# Side-chain swaps in an antibody against arsenate reductase

The target is arsenate reductase from Pseudomonadota, an enzyme that reduces arsenate to arsenite. The site spans helices and loops rich in charged side chains.

Target sequence: MDLTLWHNPRCSKSREAGKLLADRGVAHAIRLYLKEPPSAEEVMGLANRIGRPVSEIVRTKEKAYRALGLAAADDAALAMAISETPVLLERPILDDGRRAVIGRPPEDILTLN

Starting antibody Fv: VH: QVQLQESGPGLVKPSETLSLTCTVSGFSLSRSLVHWVRQAPGKGLEWLGVIIGLRNTKYNTPFTSRLTISVDTSKNQFSLKLSSVTAADTAVYYCARTLTTYLPHWGQGTLVTVSS VL: EIVLTQSPDFQSVTPKEKVTITCRASQSDDINIHWYQQKPDQSPKLLIKHDSTLESGIPSRFSGSGSGTDFTLTINSLEAEDAATYYCQQSDKYPVTFGQGTKLEIK

Here is the predicted structure of the unmutated complex.
Amino acid sequence: MDLTLWHNPRCSKSREAGKLLADRGVAHAIRLYLKEPPSAEEVMGLANRIGRPVSEIVRTKEKAYRALGLAAADDAALAMAISETPVLLERPILDDGRRAVIGRPPEDILTLN
Amino acid sequence: QVQLQESGPGLVKPSETLSLTCTVSGFSLSRSLVHWVRQAPGKGLEWLGVIIGLRNTKYNTPFTSRLTISVDTSKNQFSLKLSSVTAADTAVYYCARTLTTYLPHWGQGTLVTVSS
Amino acid sequence: EIVLTQSPDFQSVTPKEKVTITCRASQSDDINIHWYQQKPDQSPKLLIKHDSTLESGIPSRFSGSGSGTDFTLTINSLEAEDAATYYCQQSDKYPVTFGQGTKLEIK
């Protein structure tokens, strides 16, 4: 399985996840999702591979969350909001194309062996 | 339906090893985080450690030399071993399963008393 | 280690009163706080996840809020069944930590 780390270099937990992979010699691609935003379809796919609703991969503390009224949004609306405003995406996420895991704390990415 | 059940001896002598099992059903073991938490009588919740999927563990600092958490997938069982116990290890022991940062599913807990 | 400090440790309350419990984190490393209720001889029960999201099946009189290092659990119009010990928790950084607990008793 090809591993992808959904990464924000300005986020300490995202950097720690990258370091865990590097320290273990685990090859992976880097998705800089703030520069290359996911489509709504990609967001829905991430949530499905994590096994949680989109509401659990959105950053509710971002100003955009309140500004866009996202507390009442369904998964489809949340996925669209994340695609248009990618700072809303929770990070880091390690993704092997079949499963994905949020690295909070970063060590939890190790469920993907 | 997610289920967890702790079991083990009710009484353990000082200096011996406390061994508990958590028998589980209704979830993928390899995708899960299974935590162990204890509570001394009249006291708060104390996190002991976690097994992350099947192979990786993190232990709370005071327990790193005494604690082993493991899994036997053929039996759907997680195990906790705590060596060299004292009366301070008397507690109710819980296992809990999650996919994320909060703990929605807990076992019933099992009381272990450490006494001569 | 992120230490969680709850206040108060204990409160004796009258039914229908508003109760506020606080949880202060020792660090502000982008953490989320989860809240649990524990009744005597029972396992902890998840009430609030991610600071403010109510767990399914939990009465709406419970709410959570907070940011940075300061978080609150509020019980609007306390009911007798709410007599319990309440814990905050984080697991954004290992080790996982709980607050020391807040015991609510009914007057």

H: and L: mark the antibody's heavy and light chains, and target residues have no prefix. Numbering runs sequentially along each chain. All structures and effects here come from comparing computed predictions of the interface, not from measurements. Each mutant is built on the baseline, the best design so far, and judged against it.

## 1. L:K93->E

Q: Does L:K93->E hurt binding?

A: No, it is predicted to help. The lysine only grazes P105, while glutamate grazes both P105 and K13. Hydrogen bonds from H:R31 to R49 and L:D29 to K13 disappear, so the contacts alone do not explain the gain. A negative charge may simply sit better near K13. This mutant becomes the baseline.

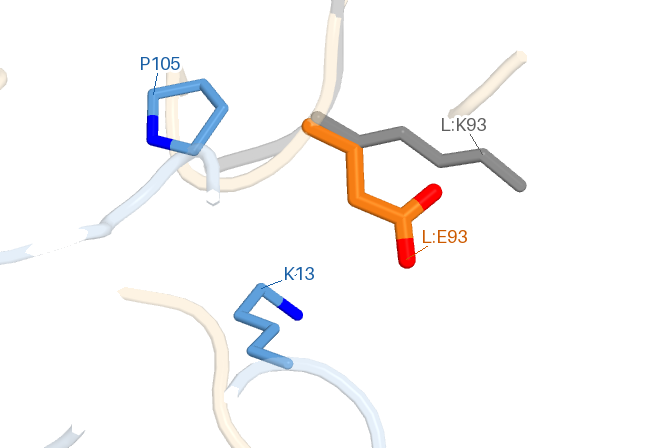
L:K93->E beside K13 and P105, with the old side chain gray, the new one orange and target residues blue. In every panel, a dashed line is a polar contact in that particular model; the description keeps to bonds found in a majority of the models.

## 2. H:R31->N + H:T100->G

Q: What does H:R31->N + H:T100->G do to binding?

A: It strengthens predicted binding. H:R31 holds a positive charge near R99, whereas neutral asparagine keeps the packing and adds hydrogen bonds there. H:T100 merely brushes E56, while the glycine backbone hydrogen-bonds to R52. Reduced repulsion plausibly helps, though neither swap is isolated. Both carry forward.

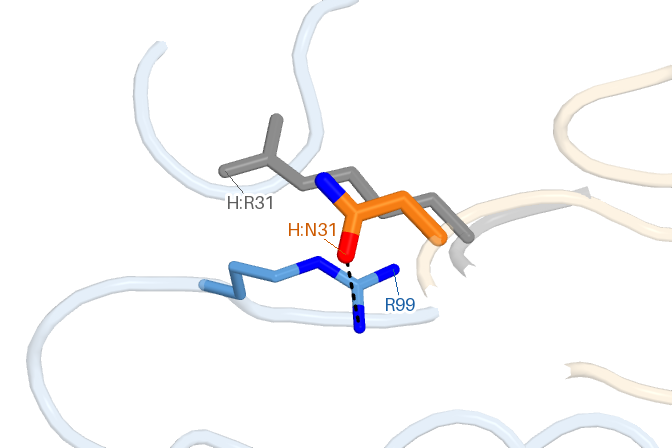
H:R31->N beside R99.

## 3. H:T98->K + L:N32->Y + L:E93->K

Q: Would H:T98->K + L:N32->Y + L:E93->K make the binder better?

A: Probably, yes, by the prediction. H:K98 forms a salt bridge with D108, where threonine has no lasting contact. L:Y32 turns glancing contacts with K61 and R104 into packing and hydrogen-bonds to the T60 backbone. Restoring L:K93 gives up a salt bridge to K13 that glutamate has by now formed. The gains apparently outweigh the losses, and all three swaps enter the baseline.

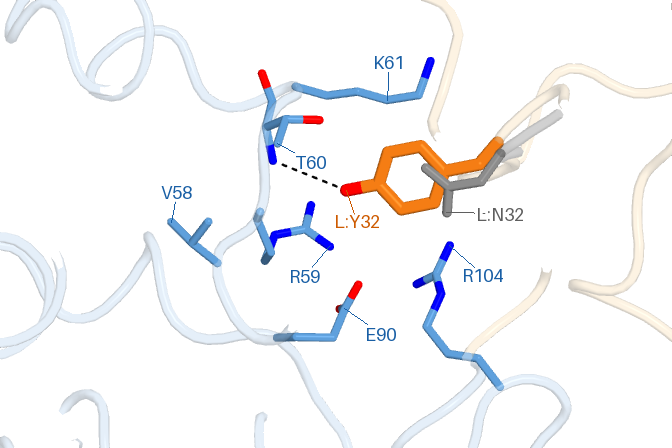
L:N32->Y with T60, K61, R104 and their neighbors.

## 4. H:N56->R + L:D30->I

Q: Is binding preserved in the H:N56->R + L:D30->I mutant?

A: No, predicted binding is greatly reduced. In the baseline, H:N56 rests against L110, and L:D30 forms salt bridges with K13, R59, R91 and R104. The mutant cannot be placed reliably, so its contacts are unknown. Putting a hydrophobic residue in that basic cluster is a likely cause, though H:R56 may contribute. The baseline stays.

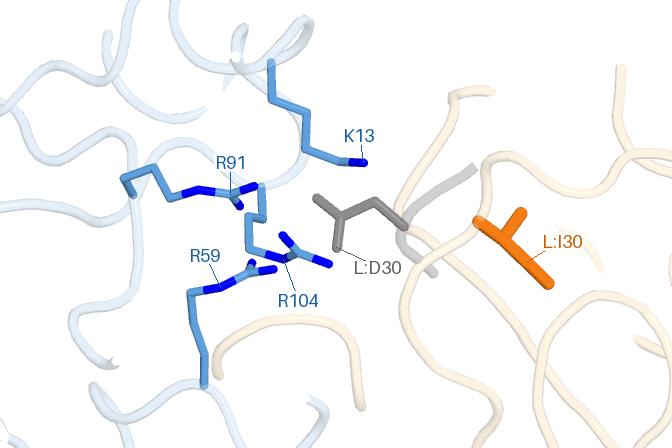
L:D30->I overlaid on the baseline pose, with K13, R59, R91 and R104.

## 5. L:D92->V

Q: Can the L:D92->V mutant out-bind the baseline?

A: No, it is predicted to fall far short. Aspartate pairs with R104 and lies against K13; with valine, no reliable arrangement emerges. This lone swap suggests that an acid beside R104 matters, and the aspartate stays.

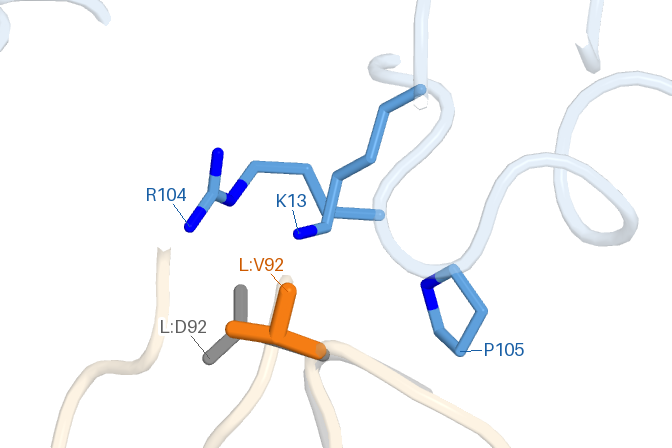
L:D92->V overlaid on the baseline pose, with K13, R104 and P105.

## 6. H:L33->Y + L:Y94->V

Q: Does H:L33->Y + L:Y94->V cost us anything in binding?

A: Yes, much predicted binding is lost. L:Y94 lies against P105 and E107 and hydrogen-bonds to D108, while valine, shorter and without a hydroxyl, keeps only P105. H:Y33 contacts T111 instead of D108, and H:I52 loses its packing against both. Either swap could be responsible, and neither is kept.

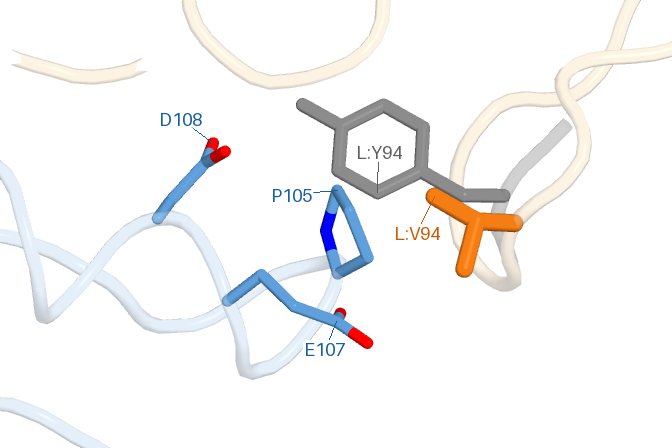
L:Y94->V with P105, E107 and D108.

## 7. L:Y32->Q

Q: Does L:Y32->Q hurt binding?

A: No, modelled binding is essentially unchanged. Glutamine still lies against R104 but gives up the T60 hydrogen bond and K61 packing, while L:H50 gains contact with E56. The ring appears dispensable here, but with no gain the baseline keeps tyrosine.

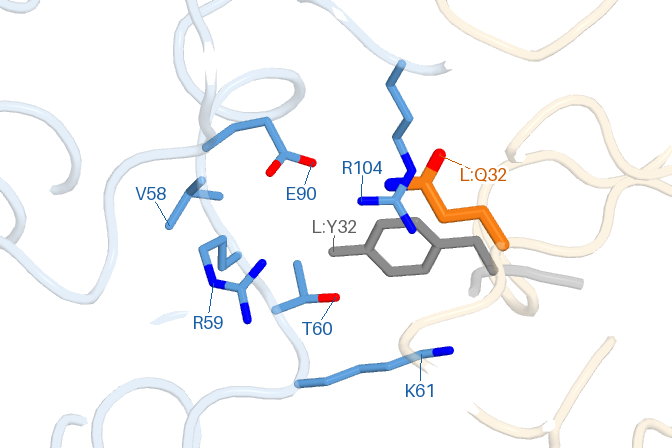
L:Y32->Q with T60, K61, R104 and their neighbors.

## 8. H:L54->V + L:D92->N

Q: What does H:L54->V + L:D92->N do to binding?

A: It sharply weakens predicted binding. Leucine and valine alike only skim N113. Asparagine keeps roughly the shape of L:D92 but replaces its R104 salt bridge with a hydrogen bond, and L:D30 loses its hold on K13. The missing charge is the likelier cause, consistent with mutant 5. Both swaps are dropped.

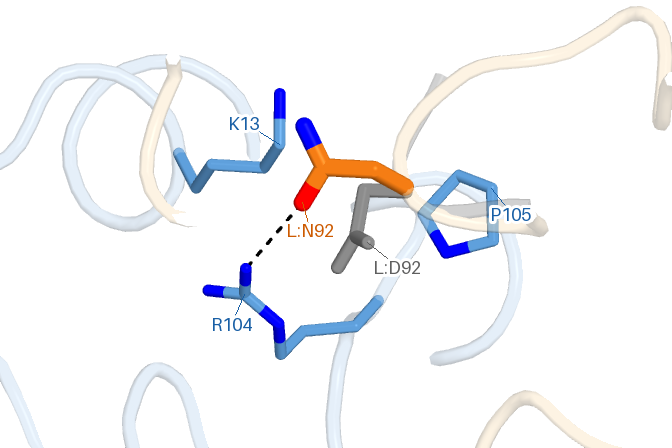
L:D92->N with K13, R104 and P105.

## 9. H:S30->T + L:D30->Q

Q: Would H:S30->T + L:D30->Q make the binder better?

A: Probably not; it looks worse in the prediction. Glutamine retains the backbone hydrogen bond to R104 but none of the salt bridges of L:D30. Threonine meets R99 more loosely than H:S30 does. Polarity seems a poor substitute for charge in the basic cluster, although the two effects are not separated. The baseline stands.

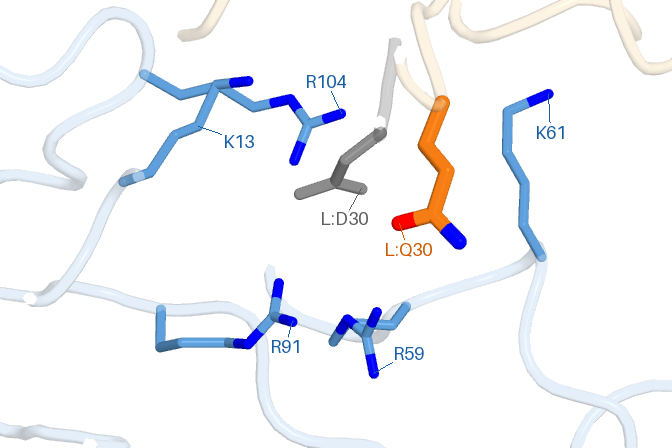
L:D30->Q with K13, R59, K61, R91 and R104.

## 10. H:L33->S

Q: Is binding preserved in the H:L33->S mutant?

A: Yes, computed binding is essentially preserved. Leucine rests against D108, while serine makes no lasting contact, so that packing seems to add little. This points toward L:Y94->V as the trouble in mutant 6, though a bulky H:Y33 could do its own harm. Leucine stays.

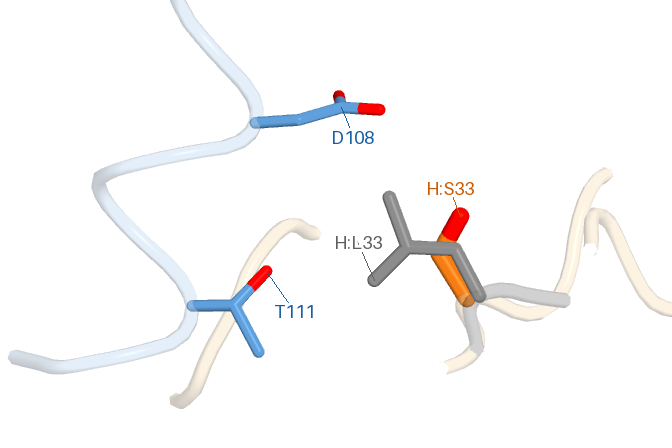
H:L33->S with D108 and T111.

## 11. H:L99->W + L:Y32->Q + L:D92->A

Q: Can the H:L99->W + L:Y32->Q + L:D92->A mutant out-bind the baseline?

A: No, it is predicted to fall short. Tryptophan lies against R52 as leucine does. L:Q32 only grazes K61 and E90, and L:A92 has a backbone hydrogen bond to K13 but no bridge to R104. Since L:Y32->Q alone is neutral, the lost acid is the leading suspect. None is kept.

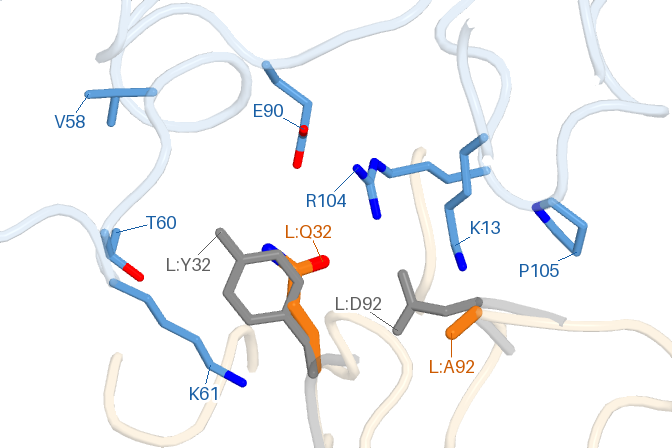
L:Y32->Q + L:D92->A with K13, K61, E90, R104 and their neighbors.

## 12. H:N31->W + H:G100->Q

Q: Does H:N31->W + H:G100->Q cost us anything in binding?

A: No cost is predicted; binding holds. Both old residues make only faint contact, whereas tryptophan settles against R99 and glutamine against E56. L:K49 also comes near the like-charged R52, perhaps offsetting the added packing. The baseline is unchanged.

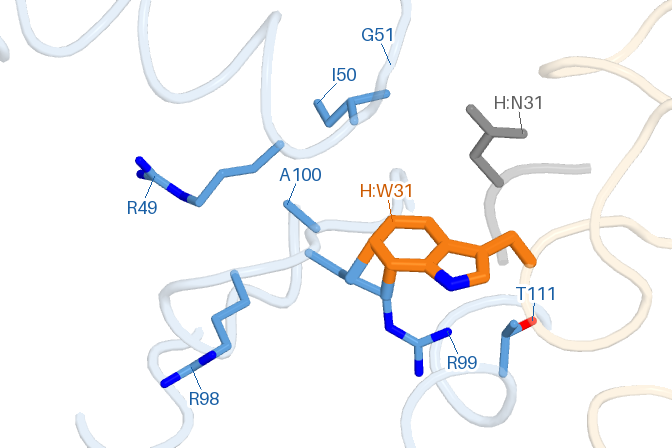
H:N31->W with I50, G51, R99 and their neighbors.

## 13. L:D30->E + L:Y32->F + L:Y94->W

Q: Does L:D30->E + L:Y32->F + L:Y94->W hurt binding?

A: Yes, it badly hurts predicted binding. The longer glutamate keeps salt bridges to R59 and R91, loses those to K13 and R104, and approaches the acidic E90. Phenylalanine retains only K61 packing. Tryptophan loses the D108 hydrogen bond and just skims P105 and E107. Even conservative swaps can apparently spoil the fit together, and all are dropped.

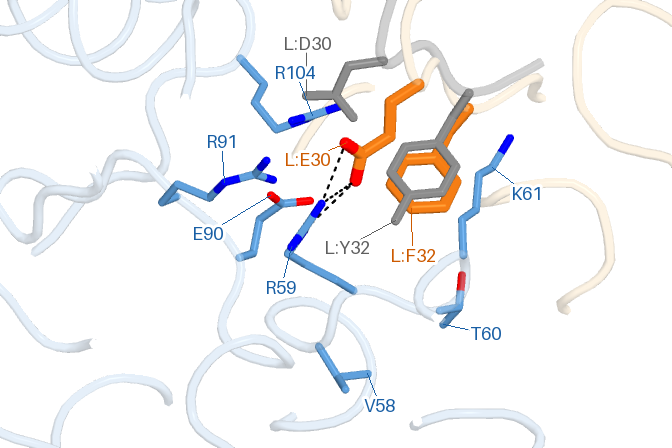
L:D30->E + L:Y32->F with R59, K61, E90, R91, R104 and their neighbors.

## 14. H:G100->S + H:Y102->S + L:D51->Y

Q: What does H:G100->S + H:Y102->S + L:D51->Y do to binding?

A: It greatly weakens modelled binding. Shortening H:Y102 removes its hydrogen bonds to R52 and E56, and L:Y51 offers K61 packing in place of a salt bridge. H:S100, like glycine, hardly reaches the target, so the other two swaps are likelier causes. The baseline stays.

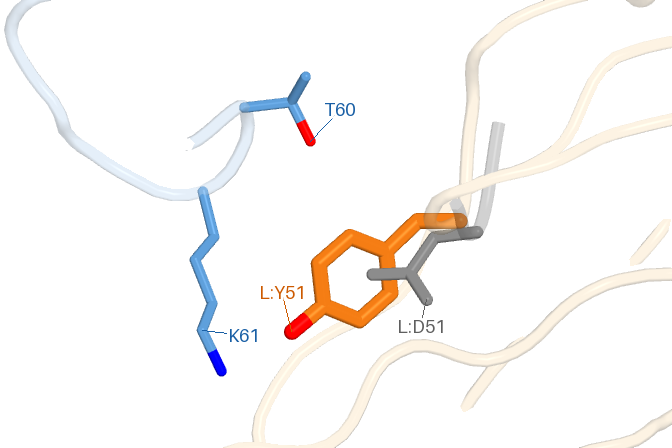
L:D51->Y with T60 and K61.

## 15. L:D51->P + L:S91->I

Q: Would L:D51->P + L:S91->I make the binder better?

A: Probably not; its predicted binding looks worse. Proline loses the K61 salt bridge and may also distort its loop. Isoleucine only brushes R104 and P105, as serine does, so the contacts point more toward the lost acid. Neither swap is kept.

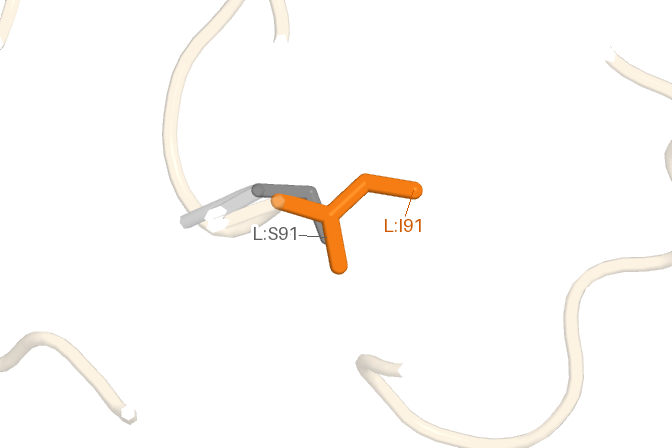
L:S91->I, with no target residue close enough to draw.

## 16. H:N31->T + L:K49->D + L:D92->P

Q: Is binding preserved in the H:N31->T + L:K49->D + L:D92->P mutant?

A: No, predicted binding falls steeply, and no dependable pose emerges. In the baseline, H:N31 only grazes I50 and G51, while framework residue L:K49 pairs with E56 and L:D92 with R104. Reversing one charge and removing the other probably breaks both bridges. The baseline stands.

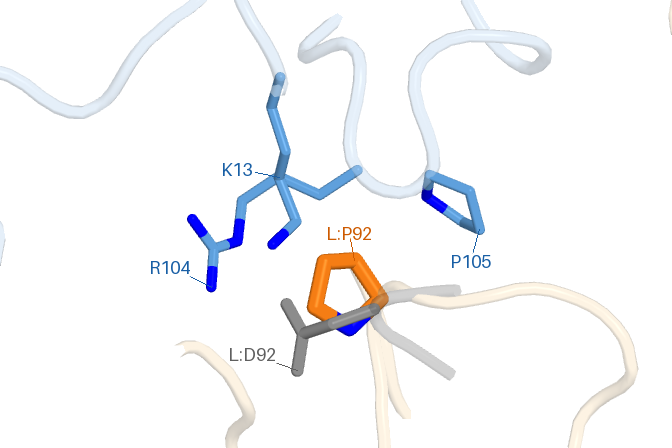
L:D92->P overlaid on the baseline pose, with K13, R104 and P105.

## What this target wants

The best design is mutant 3, predicted to bind far better than the start. Its net changes are H:R31->N + H:T98->K + H:T100->G + L:N32->Y.

Final sequence: VH: QVQLQESGPGLVKPSETLSLTCTVSGFSLSNSLVHWVRQAPGKGLEWLGVIIGLRNTKYNTPFTSRLTISVDTSKNQFSLKLSSVTAADTAVYYCARKLGTYLPHWGQGTLVTVSS VL: EIVLTQSPDFQSVTPKEKVTITCRASQSDDIYIHWYQQKPDQSPKLLIKHDSTLESGIPSRFSGSGSGTDFTLTINSLEAEDAATYYCQQSDKYPVTFGQGTKLEIK

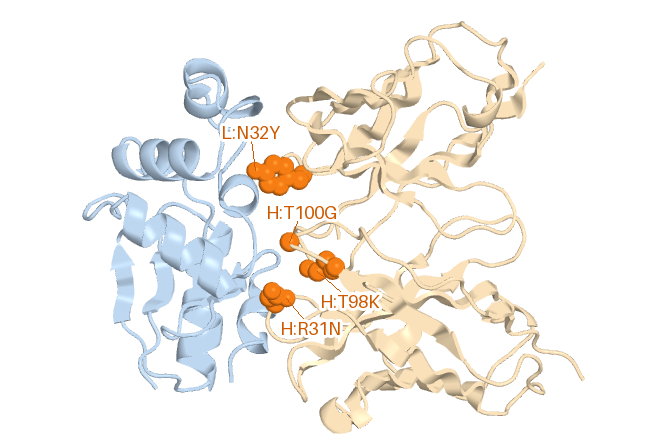
The final complex, with the target pale blue, the binder pale orange and side chains that differ from the start as orange spheres.

The predictions favor aspartates facing the target's basic residues: L:D30 among K13, R59, R91 and R104, L:D92 at R104, and L:D51 at K61. Every mutant that replaces one fares worse, though only L:D92 is tested alone. The target's acids are met by lysines, with L:K49 at E56, H:K58 at E107 and H:K98 at D108.

They also favor keeping tyrosines that both pack and hydrogen-bond, L:Y94 at P105, E107 and D108 and H:Y102 at R52 and E56. H:I52 supplies further packing around L110. There is more freedom at L:Y32, H:L33, H:N31 and H:G100, where some swaps change little.

Avoid neutralizing the three aspartates or trimming those two tyrosines, and be wary of lengthening L:D30 or placing a positive charge beside R99.